The target is ribosome-binding factor A from a Planctomycetota bacterium.

Target sequence: MGERNNRRPDRKTLQLCKQVQHALTFALPETGSDSLLDAYIDEVQPAPDASRLLVSVRTQGDPLEVMQALHANTSRLRSAVAEAITRRKAPELAFQVL

Starting nanobody, numbered sequentially along the chain: QWQLVESGGGLVQAGGSLRLSCTASGFTVSAYYTGWYRQTAGNEREWVAFIFRGGPTIYADSVEGRFTISRDNAKNTVYLQMNSLKPEDTAVYYCAAYLRDPSTGLGRPYWGQGTPVTVSS

Folding the sequences together gives this model.
Amino acid sequence: MGERNNRRPDRKTLQLCKQVQHALTFALPETGSDSLLDAYIDEVQPAPDASRLLVSVRTQGDPLEVMQALHANTSRLRSAVAEAITRRKAPELAFQVL
Amino acid sequence: QWQLVESGGGLVQAGGSLRLSCTASGFTVSAYYTGWYRQTAGNEREWVAFIFRGGPTIYADSVEGRFTISRDNAKNTVYLQMNSLKPEDTAVYYCAAYLRDPSTGLGRPYWGQGTPVTVSS
């Protein structure tokens, strides 16, 4: 019998997720990657809390190329998030391409 | 040389509607992130609505449900349909596209000249 520890995120965590989604949305075209022009940020969720977020990315292009481009640009994407929220402690980002 | 030209701004009463247009030349709008920012006097530009290369859209919370961005690829034009306008929507509206800067290899926003919108109470 397996259980997941699901907690309802508080309002500050949900606001953080929205801020991160918006920051990443505009960071994608700034990478200069053609693969990331085919992509958009669908949702950002706590995984499990504000210290680590799951970023769901959709694309009409090749999901493998998008995932590779996300990994190649992780440092730039994390920096964009850090600049947008407070420049104090940026959450870790985990990506999935849907 | 590419260019973005906004039109459709003007004076409208609260509750009214306006449709802004942005026609691009020198590049294809459907190939890039394109959309709208706005700016009130003394403040930074804030994004309003964007349409992605594949067609999905994103809206600022303050306009979601009232504004609709769309694209006509045959006319190389992006539109912003603004409904249920409020006095706080008063701003200069700028069309924007995220294009690659050839000197850095990175993308950045490029702007039109803006079209003023005034919503009176």

However plausible they seem, the structures and binding effects described here are all computed, not measured.

Round 1 makes two mutations in the binder's CDR2, F52→Y and P56→E. F52 lies against the target's T25 and Y40, and P56 also rests on Y40. The F52→Y, P56→E variant is predicted to bind about as well, so the starting sequence remains the working design. Y52 keeps both neighbours, reaches target A39 and forms a hydrogen bond to T25, while E56 still touches Y40. The new bond may do little more than repay the cost of taking polar groups out of water.

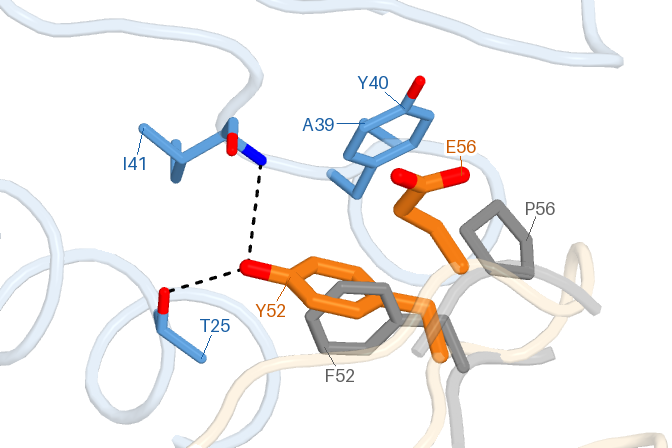
F52→Y and P56→E, with old side chains in gray, new ones in orange, and target T25, A39, Y40 and I41 in blue. Here and below, any dashes link polar atoms that lie close in one sampled model; the description keeps to bonds found in a majority of the models.

Round 2 pairs Y33→Q in CDR1 with Y98→R in CDR3. Y33 contacts target P29 and L37 and hydrogen-bonds to the backbone of A39, while Y98 covers target F26, P29 and E30. The predicted consequence is greatly weakened binding. No reliable bound arrangement emerges, so new contacts cannot be assigned. Flexible polar chains are probably poor substitutes for rings on this largely nonpolar patch.

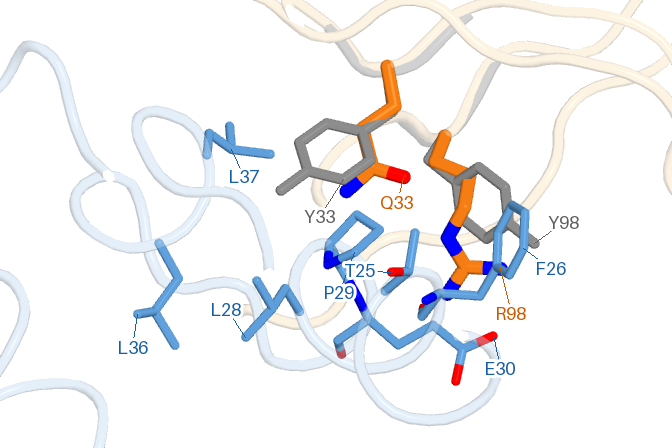
Y33→Q and Y98→R, overlaid on the working complex near target F26, P29, E30 and L37.

Round 3 tries Y98→F and G107→W, both in CDR3. The first removes the hydroxyl from the ring over target F26, P29 and E30. The second replaces a glycine whose backbone hydrogen-bonds to that of target E30. Here the call is that predicted binding is sharply down, with no dependable model of the complex. Tryptophan could crowd the close approach of the backbones, although the missing hydroxyl may matter too.

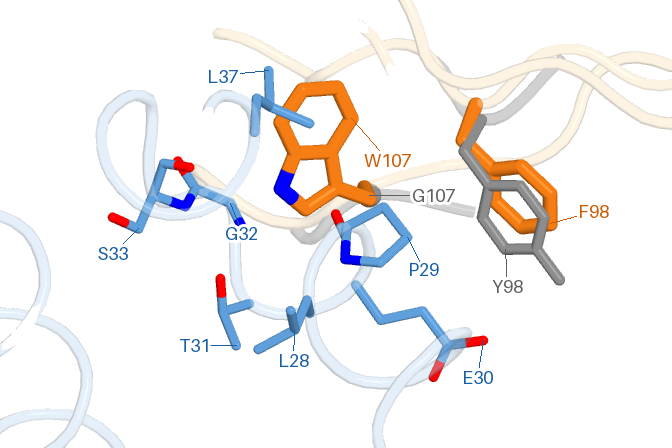
G107→W and Y98→F, overlaid on the working complex near target P29, E30, T31 and G32.

Round 4 combines F52→Y, beside target T25 and Y40, with R100→Y in CDR3. R100 forms a salt bridge with target D34 and lies against G32, hydrogen-bonding to its backbone. This variant is expected to bind far worse, and its placement is uncertain. Since Y52 is tolerated in round 1, suspicion falls on the loss of arginine, whose charge tyrosine cannot supply.

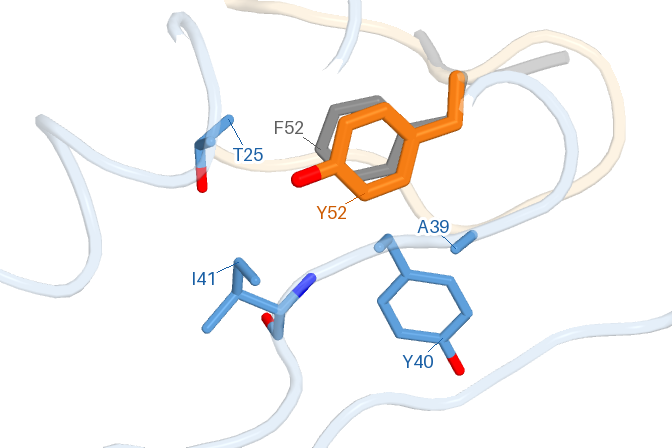
F52→Y, overlaid on the working complex near target T25, A39 and Y40.

Round 5 introduces P56→M and Y98→H. The proline touches target Y40, and the tyrosine spans target F26, P29 and E30. The computed consequence is much weaker binding, without a well-defined complex. Histidine is aromatic but smaller and more polar, so it may cover the patch poorly. Removing proline could also loosen CDR2.

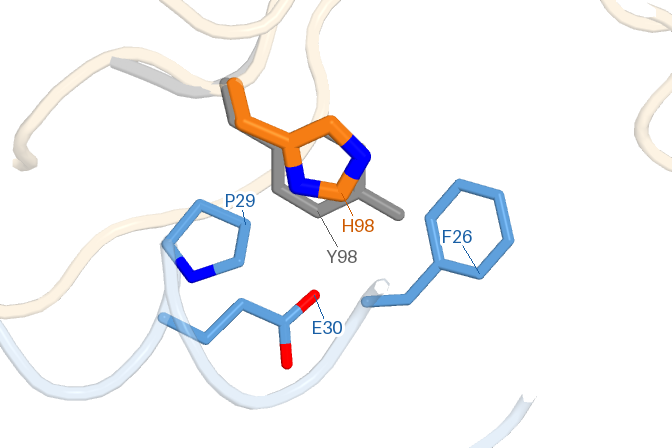
Y98→H beside target F26, P29 and E30.

Round 6 joins I58→L to R100→Y. I58 sits against target T25, while R100 engages target G32 and D34. The call for this pair is that modelled binding is far down. The binder finds no convincing position. Both variants carrying Y100 fare alike, which suggests that the salt bridge matters, though neither tests it alone.

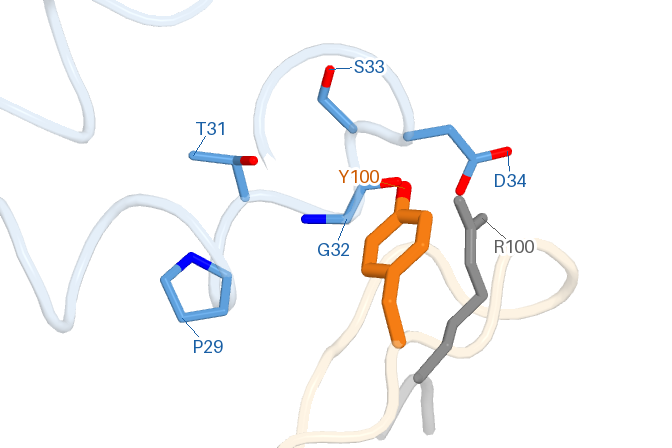
R100→Y, overlaid on the working complex near target G32, S33 and D34.

Round 7 makes A31→G in CDR1 and Y98→T. A31 only grazes target L37, whereas Y98 lies across target F26, P29 and E30. The resulting variant is predicted to bind far worse, and its contacts are unresolved. Threonine is probably too short to replace the ring, and glycine may add unhelpful flexibility.

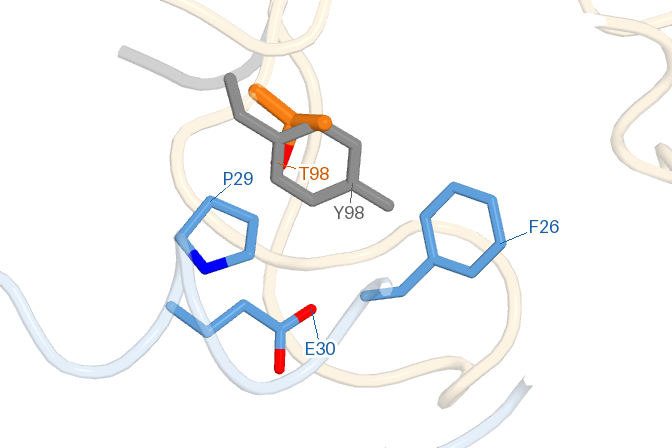
Y98→T, overlaid on the working complex near target F26, P29 and E30.

Round 8 tests P56→Y and Y98→E, altering the contacts with target Y40 and with target F26, P29 and E30, respectively. The expected consequence is severely weakened binding. No trustworthy geometry is available, but a glutamate at 98 would give up nonpolar surface and bring a negative charge near E30, both plausible penalties.

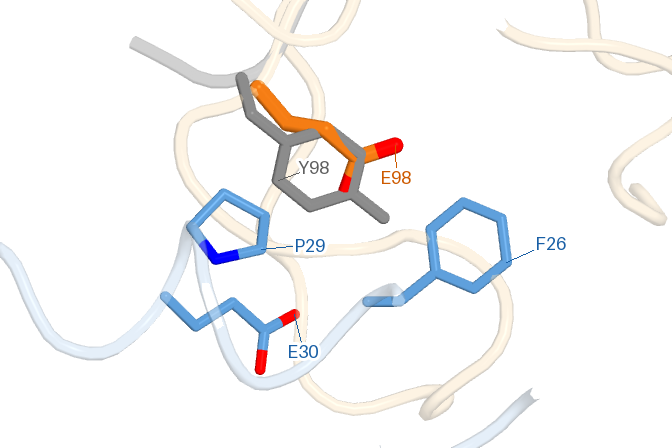
Y98→E, overlaid on the working complex near target F26, P29 and E30.

Round 9 changes CDR2 with F50→Y and G54→D. F50 leans on target F26, and G54 brushes target Q60. Here the prediction is that binding is steeply down, with the bound orientation left unsettled. Both mutations add polarity, and a hydroxyl buried near F26 without a partner could be costly. The aspartate's share cannot be separated.

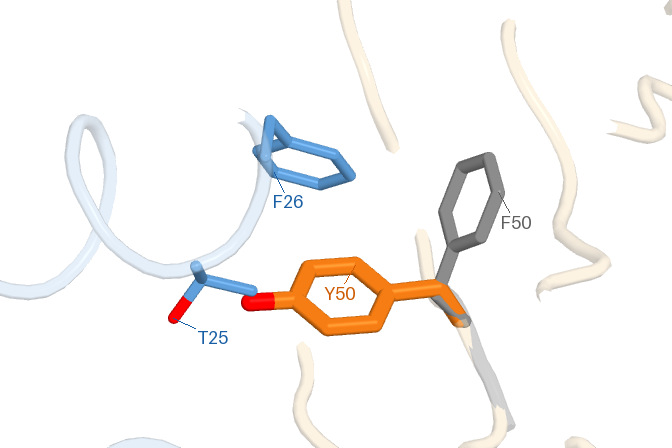
F50→Y, overlaid on the working complex near target T25 and F26.

Round 10 brings together Y33→V and G107→N. Y33 reaches target P29, L37 and A39, and G107 makes the backbone hydrogen bond to target E30. The double variant binds far worse in the prediction and has no reliable placement. Valine has less reach than tyrosine, while asparagine may not fit where glycine approaches the target.

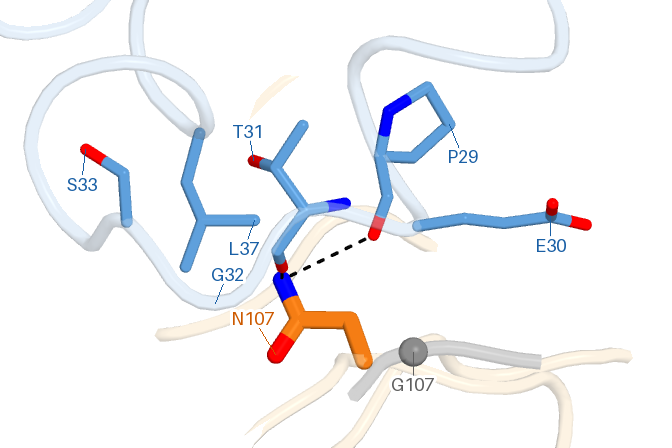
G107→N beside target P29, E30, T31 and G32.

Round 11 replaces two CDR3 glycines through G105→Q and G107→D. G105 skims target T31 and G32, and G107 bonds to the backbone of target E30. The modelled consequence is a large loss of binding, with no clear docking geometry. The loop may need the conformations that glycine allows, and aspartate could also repel E30.

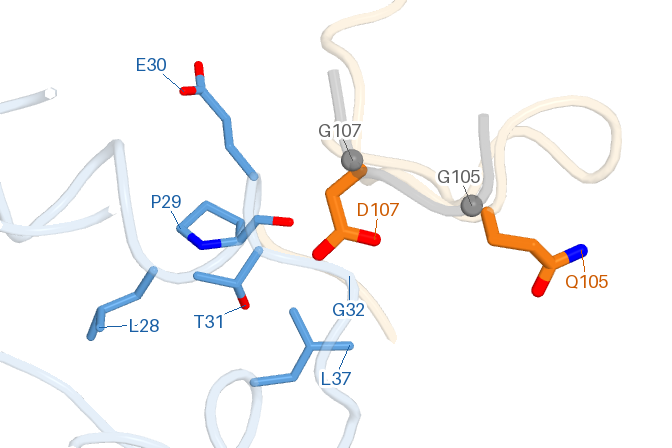
G107→D and G105→Q, overlaid on the working complex near target E30, T31 and G32.

Round 12 applies Y33→L and F52→H. Y33 rests on target P29 and L37 and bonds to the A39 backbone, while F52 touches target T25 and Y40. The call is that predicted binding is strongly up, and this variant becomes the working design. L33 now lies against target T25 and F26, and H52 keeps the contact with Y40. Leucine may fit this helical surface well enough to outweigh the lost hydrogen bond, while the smaller ring at 52 may leave it room near T25. The gain belongs to the pair.

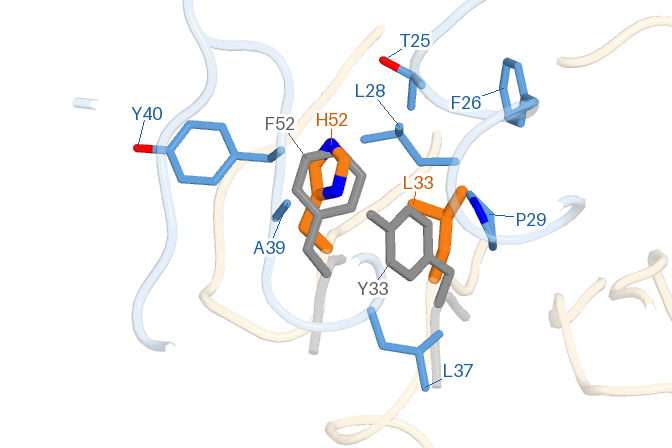
Y33→L and F52→H among target T25, F26, P29, L37, A39 and Y40.

Round 13 adds F50→W and G54→I to the design carrying L33 and H52. F50 contacts target F26, and G54 now has no consistent partner. This variant is predicted to bind far worse, and no credible complex results. Tryptophan may overfill the space beside F26, or the branched isoleucine may strain CDR2.

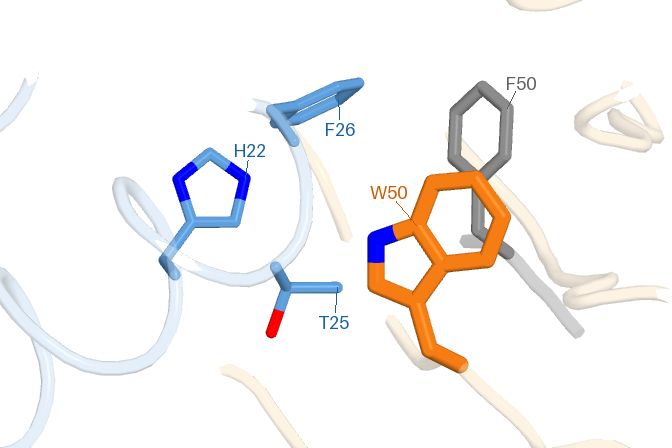
F50→W beside target H22, T25 and F26.

Round 14 tries F50→V and G107→H, at the positions facing target F26 and the backbone of target E30. The computed consequence is greatly weakened binding, with contacts too uncertain to describe. Valine could leave a gap where the two phenyl rings meet, and histidine could obstruct the backbone hydrogen bond.

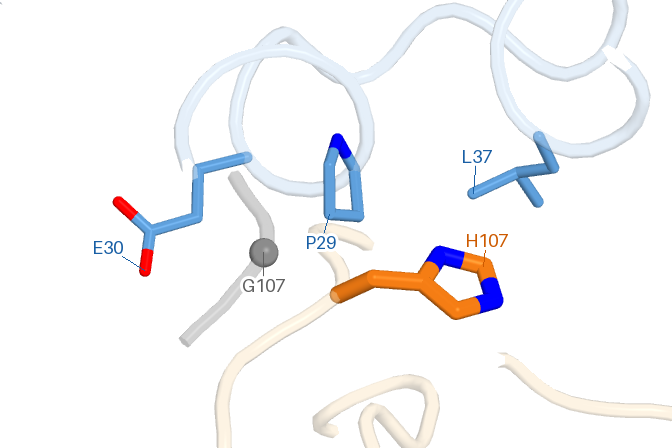
G107→H beside target P29, E30 and L37.

Round 15 shortens two side chains with L33→V and Y98→S. L33 touches target T25 and F26, and Y98 shares F26 while extending to P29 and E30. The call here is that expected binding is far down. The binder has no settled position, perhaps because both mutations withdraw nonpolar surface from around F26.

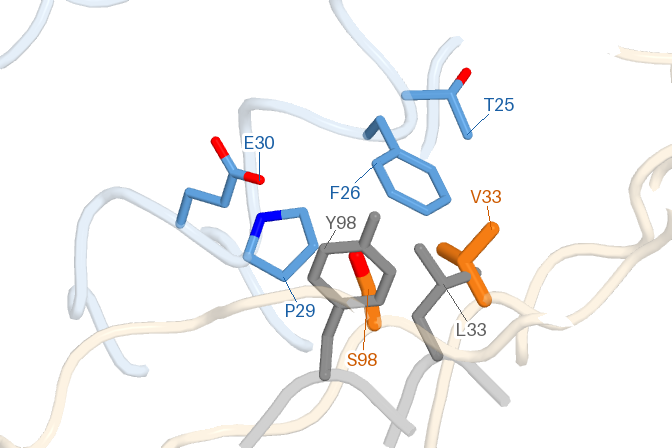
Y98→S and L33→V beside target T25, F26, P29 and E30.

Round 16 pairs H52→L with L106→Y in CDR3. H52 lies against target Y40, and L106 against target R76. The variant is computed to bind far worse. L52 contacts target T25 and Y40, and Y106 sits on target T31 and G32 instead of R76. The backbone hydrogen bond from binder G107 also moves from target E30 to P29. Losing the ring at 52, shifting CDR3, or both could account for the decline.

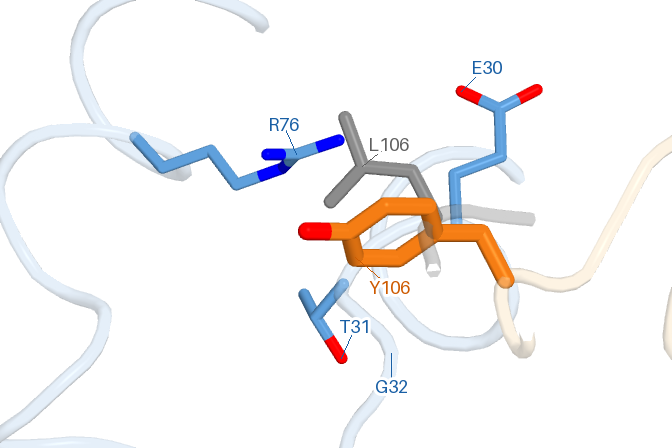
L106→Y beside target E30, T31, G32 and R76.

Round 17 makes the conservative mutations I58→L and Y59→F. In the working design, I58 contacts target H22 and T25, and Y59 just reaches H22. The predicted consequence is weakened binding. L58 keeps both partners and adds target F26, while F59 remains marginal. These contacts do not explain the loss.

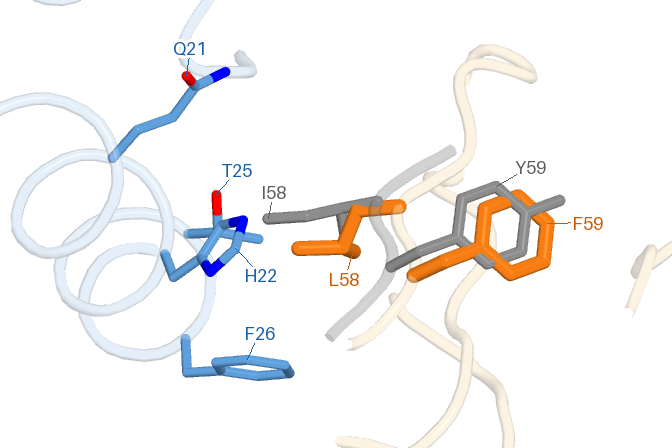
I58→L and Y59→F beside target Q21, H22, T25 and F26.

Round 18 combines G54→A with L106→Y. G54 makes no lasting contact, and L106 rests on target R76. The call is that modelled binding is up, and both mutations join the working design. A54 meets target Y40, and Y106 touches target T31 while retaining R76, although binder R53 loses its close packing against target D38. A methyl group and a broader ring plausibly fill space at the edges of the site. Y106 sits differently in round 16, so its value may depend on the accompanying mutation.

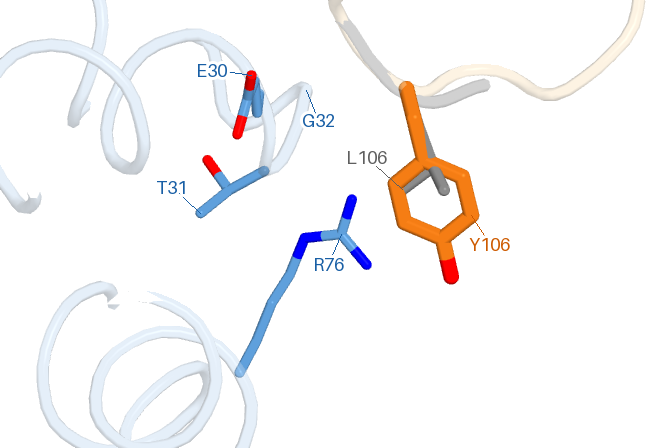
L106→Y with target E30, T31, G32 and R76.

Round 19 tests A31→S and L33→F on this updated design. A31 lightly touches target L37, and L33 lies on target T25 and F26. The variant is predicted to bind about as well, and the working design is unchanged. S31 remains peripheral, while F33 adds a contact with target P29. Elsewhere, the binder loses hydrogen bonds from H52 to the target's A39 backbone and from D61 to target Q15, along with the contact between I58 and target F26. Gains and losses may roughly cancel.

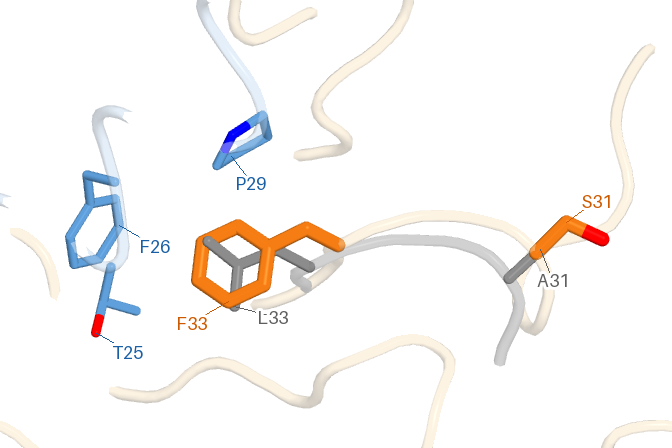
L33→F and A31→S with target T25, F26 and P29.

The best design overall is that of round 18, which carries Y33→L, F52→H, G54→A and L106→Y. Its interface is modelled with confidence, and it is predicted to bind far better than the starting nanobody.

Final sequence: QWQLVESGGGLVQAGGSLRLSCTASGFTVSAYLTGWYRQTAGNEREWVAFIHRAGPTIYADSVEGRFTISRDNAKNTVYLQMNSLKPEDTAVYYCAAYLRDPSTGYGRPYWGQGTPVTVSS

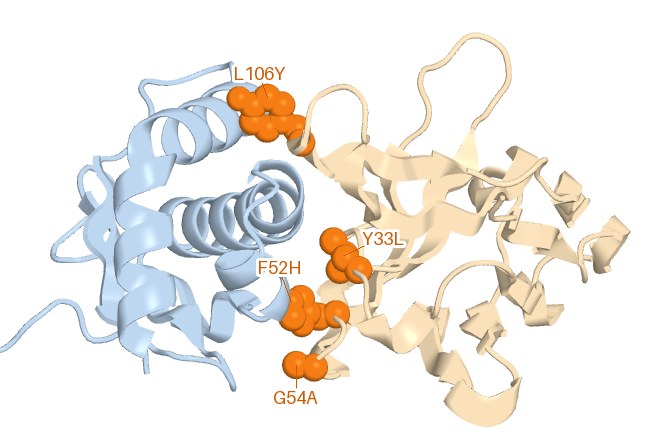
The whole final complex, with the target in pale blue, the binder in pale orange and the side chains that differ from the start as orange spheres.

The predictions favor a binder that surrounds the target's F26, and the helical surface from H22 to E30, with closely fitted, largely nonpolar side chains. Binder L33, W47, F50, I58 and Y98 carry this core. Leucine suits position 33, where phenylalanine also appears acceptable. Beside target Y40, the favored arrangement is a ring at binder position 52, with a small alanine at 54 and proline retained at 56. Histidine at 52 can also hydrogen-bond to the target's A39 backbone.

Around the core, the models favor complementary charges: binder R53 and R100 pair with target D38 and D34, and the framework's D61 and E64 pair with target K18. In CDR3, glycine at 107 allows the backbone hydrogen bond to target E30, and tyrosine at 106, in company with H52 and A54, spans target T31 and R76.

The predictions argue against replacing binder F50, Y98, R100 or G107, since every variant that does so fares far worse, although each also carries a second mutation. Leucine at 52 or 58 likewise appears only in poorer variants. Added contacts alone do not ensure stronger predicted binding, and the favored changes are those that leave the aromatic core, the salt bridges and the backbone pairing in place.